Client: The target is rat urinary protein 3: LQCFRCISFDSTGFCYVGRHICQTYPDEICAWVVVTTRDGKFVYGNQSCAECNATTVEHGSLIVSTNCCSATPFCNMVHR

The starting antibody Fv is: VH: QITLKESGPTLVKPTQTLTLTCTFSGFSMTTKGENISWIRQPPGKALEWLASIEWDDDKDYNPSLKSRLTVTKDTSKNQVVLTMTNMDPVDTATYYCARTGKRSLRYWGQGTLVTVSS VL: DIQMTQSPSSLSTSVGDRVTITCRASQDIDYDIAWYQQKPGKAPKLLIYDLITLKSGVASRFSGSGSGTDFTFTISSLQPEDVATYFCQQARDNPLTFGQGTKLEIK

A model of the two together, with the target as the first chain:
């Protein structure tokens, strides 16, 4: 499964660090992570091939949301 | 659940050949992209990658040890075998097998200490 | 072969402190770095691969950054269970090579 890989993307979904395509290894799917403040302001995000479980967790003043998909190649595209 | 376990002799005399078996479960070496590596760690020292074998039987060896190493697999038994010839006391280490993904060692066996002494 | 030089060799800090460990590669490895934790008598445990990707089940206080030849591993708030030796590993080319380790202790 091919996915987008991005070390860091901005609030518009533009990857400004590490734009690439990755191939999943066994037990991996496409993933993307969004980090926001508690009041919902975007901080940063990333995309990867990973062992992925969808979660939302708090880390101090930040909320980290992990999202997963596997239905189609490049399903971890980030819009906006 | 993914597990790996190393088995073989724990004491070997100098010049003898070491044979270690990695028995694994939770995945199959028939699956495209699977890769198992052997790594060793002398007591108190850094890790050293030895060899890897892929699902399609492609093999790679640490160039510094290549003449002494052979890696093979038996996919039906979920086993990978490492053979290392002409053992020397400096080869005393804990030997690990690990499931490798994109050159990272993602699941490790518990390791087996192999002591080489006369 | 790509050499990985890790610093510091040992570090003693307090619970709750931010911990920073660095690795330098002898040549450009892009983003292809992994970080491992090893406790005495145990196998290494993968924490981070592909620079930033946490292995499943790894706490989010662990993070990685850097590119090219200079890389940093961070523990945002040290916990008692984080006492261990930490290794970097380049994932760019075979033979895979490791840093010599950083022993982390609590004061």
């Amino acid at each position: 499964l091919q996915c987008f890989r991005c070390i860091s993307f901005d609030s518009t979904g533009f990857c400004y660090v590490g734009r690439h395509i990755c191939q999943t290894y066994p037990d991996e799917i496409c993933a993307w992570v969004v980090v926001t403040t508690r009041d919902g302001k975007f901080v940063y995000g990333n995309q990867s091939c990973a062992e992925c479980n969808a979660t939302t967790v708090e880390h101090g003043s930040l909320i980290v949301s992990t999202n997963c998909c596997s239905a189609t190649p490049f399903c971890n595209m980030v819009h906006r | 659940q993914i597990t790996l376990k190393e088995s073989g002799p724990t004491l070997v005399k100098p010049t003898q050949t070491l044979t270690l078996t990695c028995t694994f479960s939770g995945f199959s070496m028939t699956t495209k992209g699977e890769n198992i590596s052997w790594i060793r760690q002398p007591p108190g020292k850094a890790l050293e990658w030895l060899a890897s074998i892929e699902w399609d039987d492609d093999k790679d060896y640490n160039p510094s040890l290549k003449s002494r190493l052979t890696v093979t697999k038996d996919t039906s038994k979920n086993q990978v075998v490492l053979t290392m010839t002409n053992m020397d006391p400096v080869d005393t280490a804990t030997y690990y097998c690990a499931r490798t993904g994109k050159r990272s060692l993602r699941y490790w066996g518990q390791g087996t200490l192999v002591t080489v002494s006369s | 072969d790509i050499q990985m030089t890790q610093s510091p060799s040992s570090l003693s800090t307090s619970v709750g402190d931010r911990v920073t460990i660095t690795c330098r590669a002898s040549q450009d490895i892009d983003y292809d770095i992994a970080w491992y934790q090893q406790k005495p008598g145990k196998a290494p445990k993968l924490l981070i691969y592909d620079l930033i990707t946490l292995k499943s089940g790894v706490a989010s206080r662990f993070s990685g950054s850097g590119s090219g030849t200079d890389f940093t591993f961070t523990i945002s708030s040290l916990q008692p269970e984080d006492v261990a030796t930490y290794f970097c590993q380049q994932a760019r080319d075979n033979p895979l090579t490791f840093g010599q380790g950083t022993k982390l202790e609590i004061k």

Consultant: Every gain, loss or tie described here, like every structure, is a computational estimate rather than a measurement.

Client: I number each chain sequentially, marking heavy and light residues H: and L: and leaving target residues unprefixed. What does L:I52M do?

Consultant: L:Ile52, in CDR-L2, rests against Ile7 and Asn46. With methionine, computed binding goes down, so the starting design remains the incumbent. L:Met52 keeps both neighbours, while L:Tyr49 loses its hydrogen bond to Glu28 and H:Lys102 gains one to the Cys49 backbone. The more rigid isoleucine may fit better, but the contacts don't settle it.

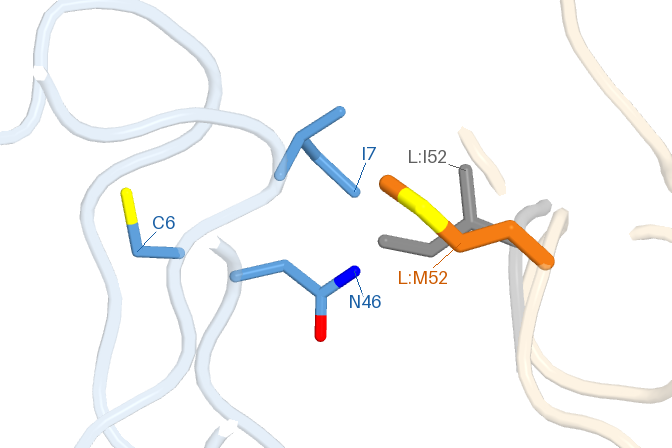
L:I52M, with the old side chain gray, the new one orange, and target residues Cys6, Ile7 and Asn46 blue. Only one of the repeated predictions is pictured each time, with dashes for its possible hydrogen bonds; only those that persist from model to model count as bonds in the text.

Client: What about H:K102I + H:R106K + H:Y107R, in CDR-H3?

Consultant: H:Lys102 lies against Tyr25 and makes a backbone hydrogen bond to it, H:Arg106 forms a salt bridge with Glu28, and H:Tyr107 hydrogen-bonds to Glu51. The variant ranks far lower and is dropped. No reliable bound arrangement emerges. Disturbing these polar contacts is a plausible cause, though no single mutation can be blamed.

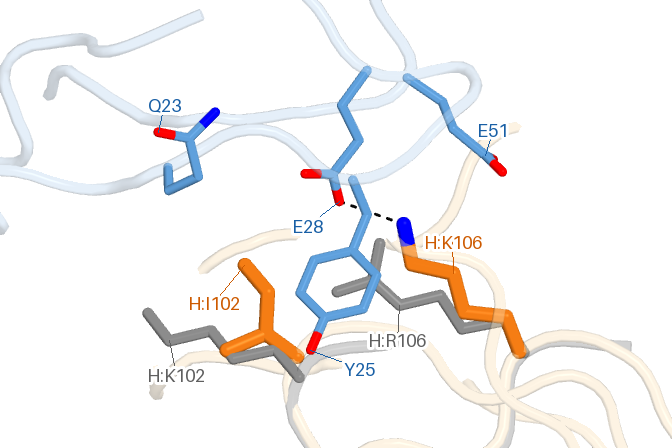
H:K102I and H:R106K, with target residues Gln23, Tyr25, Glu28 and Glu51.

Client: How does H:K32P fare?

Consultant: H:Lys32, in CDR-H1, only grazes Pro26. The predicted effect is neutral, and the incumbent stays. Proline is just as peripheral. H:Gly33 and H:Asn35 gain backbone hydrogen bonds to Tyr25, and L:Ser60 gains one to His59, while H:Lys102 stops leaning on Tyr25. Extra hydrogen bonds in a model need not mean a better design.

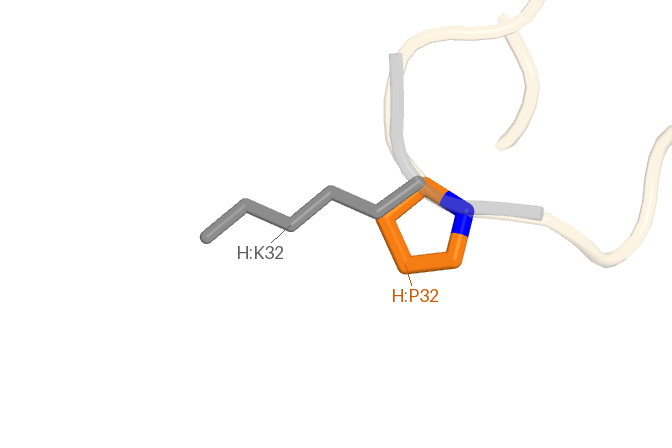
H:K32P, with no target residue near enough to draw.

Client: And L:L51M + L:I52T + L:S56K?

Consultant: In CDR-L2, L:Leu51 touches Ile7, L:Ile52 touches Ile7 and Asn46, and L:Ser56 touches Glu51. The combination is expected to hurt and isn't kept. L:Met51 and L:Lys56 retain their partners, but L:Thr52 merely brushes Arg5, and heavy-chain contacts around Tyr25 shift. Lost nonpolar contact at L:52 may be responsible, although that mutation isn't isolated.

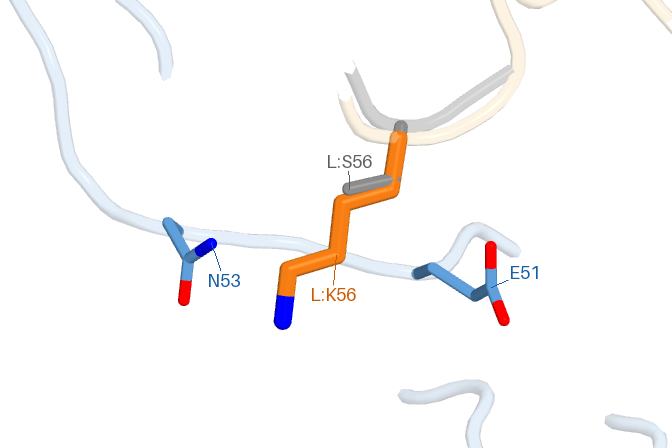
L:S56K, with target residues Glu51 and Asn53.

Client: What happens with H:E34I + H:K102R + L:D93S?

Consultant: H:Glu34 sits against Pro26 and H:Lys102 against Tyr25, while L:Asp93, in CDR-L3, has no consistent partner. Computed binding goes up, making this the incumbent. H:Arg102 forms a salt bridge with Glu28 and hydrogen-bonds to the Gln23 backbone, and H:Arg99 now touches and hydrogen-bonds to Tyr25. H:Ile34 only skims Tyr25 and Pro26, and L:Ser93 stays uninvolved. Arginine's broad, charged tip can serve several acceptors at once, a likely contribution, but the credit belongs to the set.

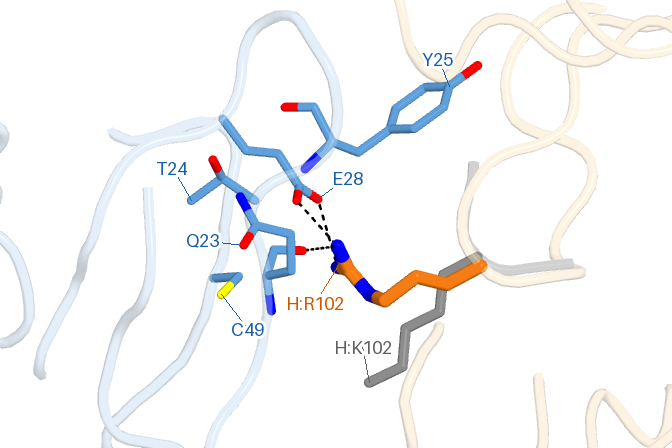
H:K102R, with target residues including Gln23, Tyr25 and Glu28.

Client: What does H:R102I do on that background?

Consultant: H:Arg102 links Glu28 and the Gln23 backbone. The predicted effect is strongly negative, so arginine stays. The variant cannot be placed on the target with confidence, probably because a short hydrocarbon side chain offers neither charge nor hydrogen-bond donors.

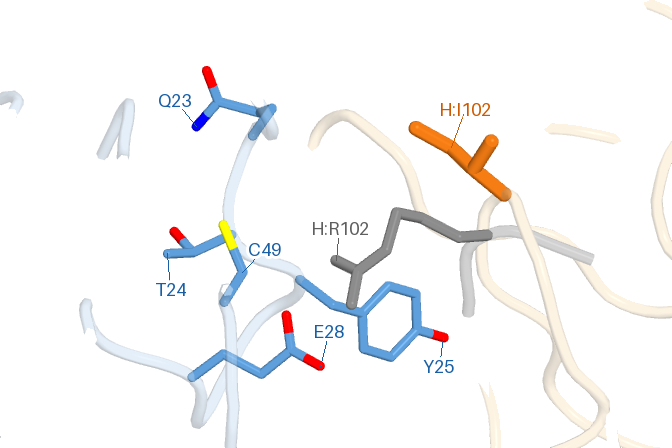
H:R102I, with target residues including Gln23, Tyr25 and Glu28.

Client: How about H:R99S + L:Y31S + L:Y49K?

Consultant: H:Arg99, in CDR-H3, engages Tyr25 and forms a salt bridge with Asp27. L:Tyr31, in CDR-L1, covers Ile7, Val17 and Gly18, and the framework's L:Tyr49 hydrogen-bonds to Glu28. This variant is predicted to bind far worse and is set aside. There is no dependable complex to inspect. Small serines presumably forfeit the charge pair and the aromatic cover, but the individual costs are unknown.

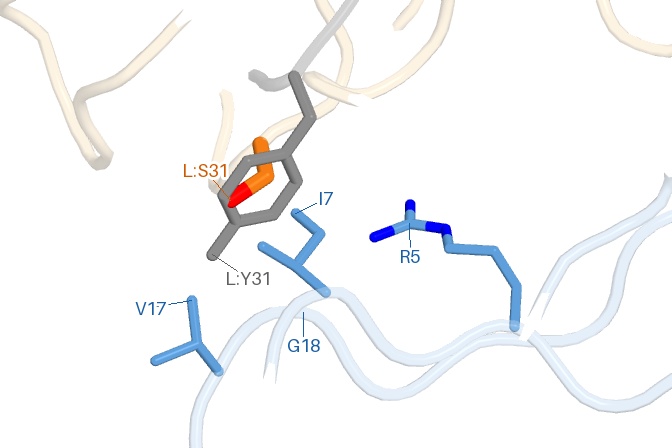
L:Y31S, with target residues Arg5, Ile7, Val17 and Gly18.

Client: What about H:G33L?

Consultant: H:Gly33, in CDR-H1, hardly reaches Tyr25. The leucine variant ranks higher and becomes the incumbent. H:Leu33 and H:Arg102 now lie against Tyr25, and H:Thr31 and H:Ile34 against Pro26, while H:Arg99 and H:Thr100 give up contacts with Tyr25. Leucine likely supplies the nonpolar surface that glycine cannot offer an aromatic ring.

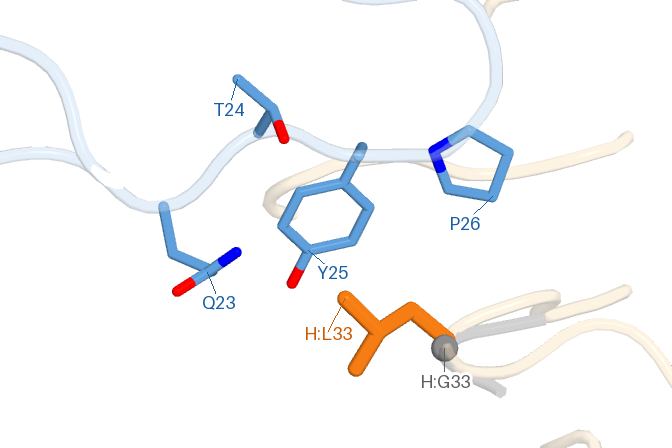
H:G33L, with target residues Gln23, Thr24, Tyr25 and Pro26.

Client: And H:R99H?

Consultant: H:Arg99 now pairs with Asp27 and hydrogen-bonds to the Pro26 backbone. Computed binding goes down sharply, and the incumbent holds. No trustworthy binding mode is found. Histidine is shorter and mostly uncharged at neutral pH, so it probably cannot sustain the salt bridge.

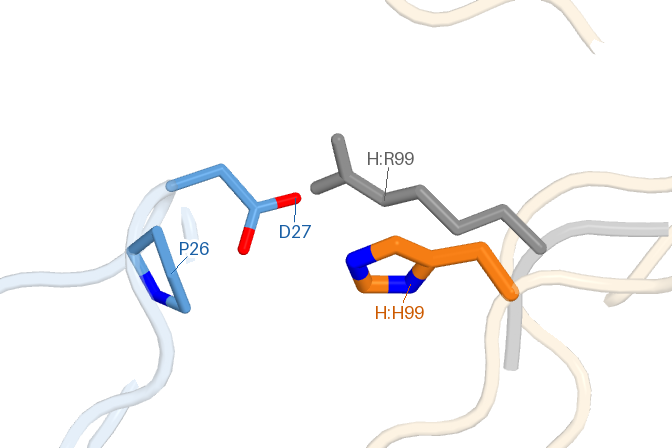
H:R99H, with target residues Pro26 and Asp27.

Client: How does H:R102W compare?

Consultant: Here H:Arg102 pairs with Glu28, touches Tyr25, and hydrogen-bonds to the backbones of Gln23 and Cys49. Tryptophan is expected to hurt badly and is rejected. Its complex is too uncertain to read. Taken with the isoleucine result, this suggests that the site needs a long, positive side chain, for which bulk is no substitute.

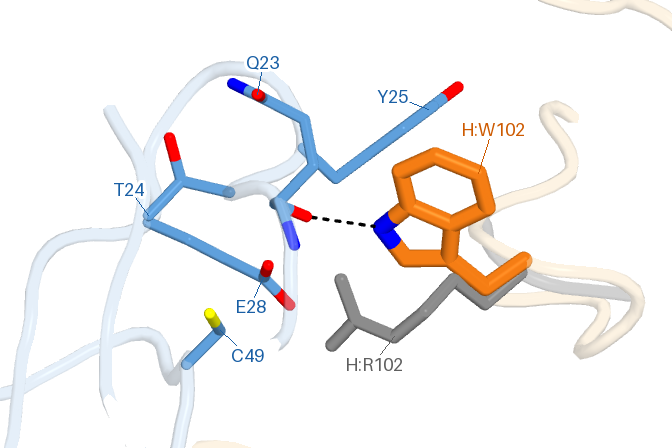
H:R102W, with target residues including Gln23, Tyr25, Glu28 and Cys49.

Client: What comes of H:K32P + H:E54K + L:R92L?

Consultant: H:Lys32 brushes Pro26, while H:Glu54 in CDR-H2 and L:Arg92 in CDR-L3 make no lasting target contact. The variant ranks lower, leaving the incumbent in place. The replacements are equally remote, yet H:Thr31 loses its contact with Pro26 and H:Leu33 its contact with Tyr25, although H:Tyr107 gains a hydrogen bond to Asp27. An indirect shift of CDR-H1 could explain this, with the responsible mutation unclear.

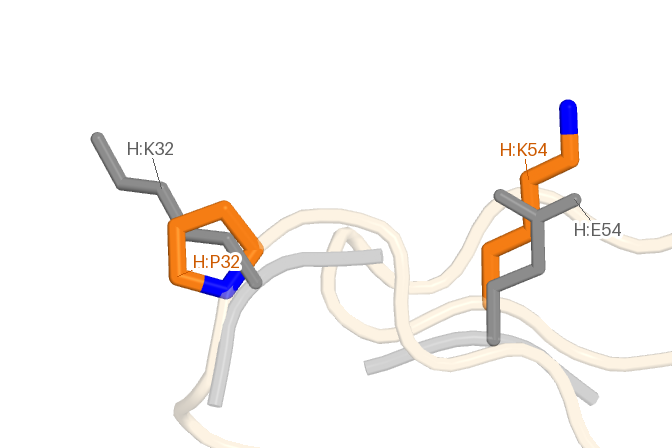
H:K32P and H:E54K, with no target residue near enough to draw.

Client: What does L:T53V do?

Consultant: L:Thr53, in CDR-L2, only skims Ser48, Cys49 and Ala50 in the incumbent. The predicted effect is positive, and valine is carried forward. It settles against Ala50, L:Tyr49 gains a hydrogen bond to the Glu51 backbone, and H:Thr100 regains its backbone bond to Tyr25 as H:Arg102 leaves that residue. Exchanging a hydroxyl for a methyl probably suits the small nonpolar patch at Ala50.

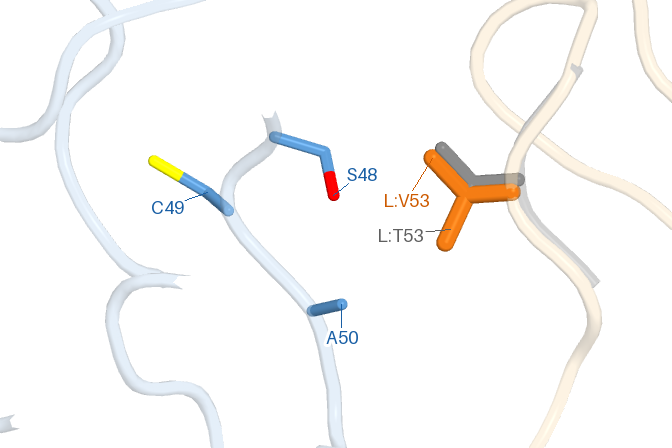
L:T53V, with target residues Ser48, Cys49 and Ala50.

Client: How about H:I34L?

Consultant: H:Ile34 rests on Pro26. Computed binding is essentially unchanged, so isoleucine stays. Leucine meets Pro26 too, with some contacts rearranged elsewhere, suggesting that either aliphatic shape fits.

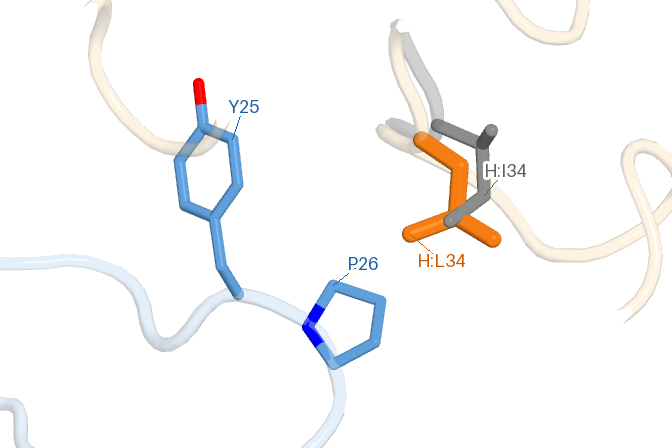
H:I34L, with target residues Tyr25 and Pro26.

Client: And L:V53I?

Consultant: L:Val53 contacts Ala50. The variant ranks about level, and valine is retained. Isoleucine leans on Ser48 instead, H:Arg102 returns to Tyr25, and L:Tyr49 and H:Thr100 lose their hydrogen bonds to the target. The extra carbon seems tolerated without adding anything overall.

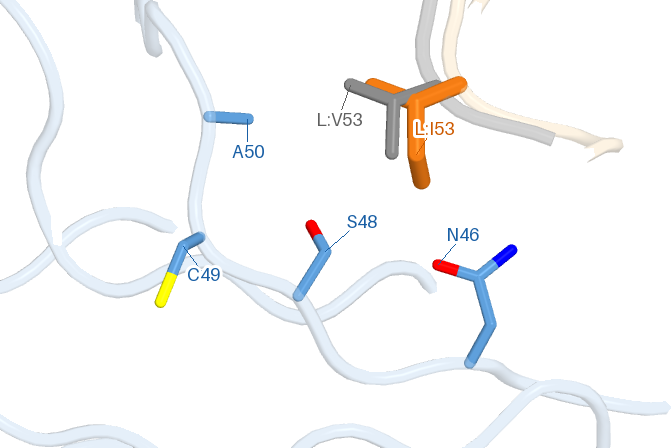
L:V53I, with target residues Asn46, Ser48, Cys49 and Ala50.

Client: Which design ranks highest overall?

Consultant: The one carrying H:G33L + H:E34I + H:K102R + L:T53V + L:D93S. It is predicted to bind far better than the start, with moderate confidence in its modelled interface. Its sequence is: VH: QITLKESGPTLVKPTQTLTLTCTFSGFSMTTKLINISWIRQPPGKALEWLASIEWDDDKDYNPSLKSRLTVTKDTSKNQVVLTMTNMDPVDTATYYCARTGRRSLRYWGQGTLVTVSS VL: DIQMTQSPSSLSTSVGDRVTITCRASQDIDYDIAWYQQKPGKAPKLLIYDLIVLKSGVASRFSGSGSGTDFTFTISSLQPEDVATYFCQQARSNPLTFGQGTKLEIK

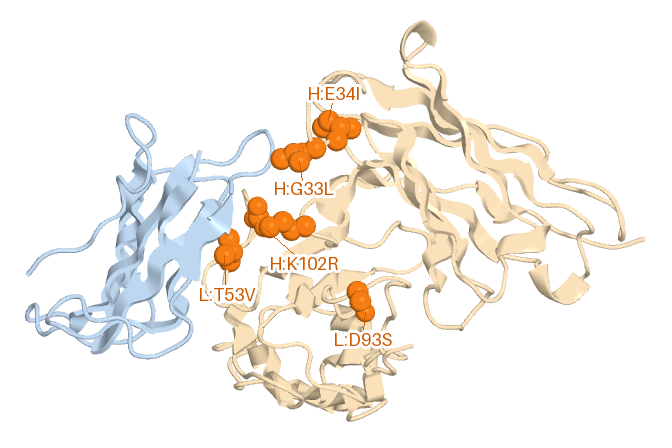
The whole final complex, with the target pale blue, the binder pale orange, and side chains that differ from the start as orange spheres.

Client: So what does this target want from a binder?

Consultant: The predictions favor CDR-H3 arginines facing its acidic loop: H:Arg99 at Asp27, and H:Arg102 and H:Arg106 at Glu28. Single mutations support the first two. Beside them, Tyr25 and Pro26 suit aliphatic cover, with leucine at H:33 and isoleucine or leucine at H:34.

On the light chain, they favor isoleucine at L:52 against Ile7 and Asn46, and valine or isoleucine at L:53. The modelled interface also keeps L:Tyr31 and L:Leu51 on Ile7, L:Tyr49 bonded to Glu28, and H:Tyr107 and L:Lys55 at Glu51, though none is varied alone.

The predictions argue against histidine at H:99, hydrophobic replacements at H:102, methionine at L:52, and combinations that draw CDR-H1 away from Tyr25 and Pro26.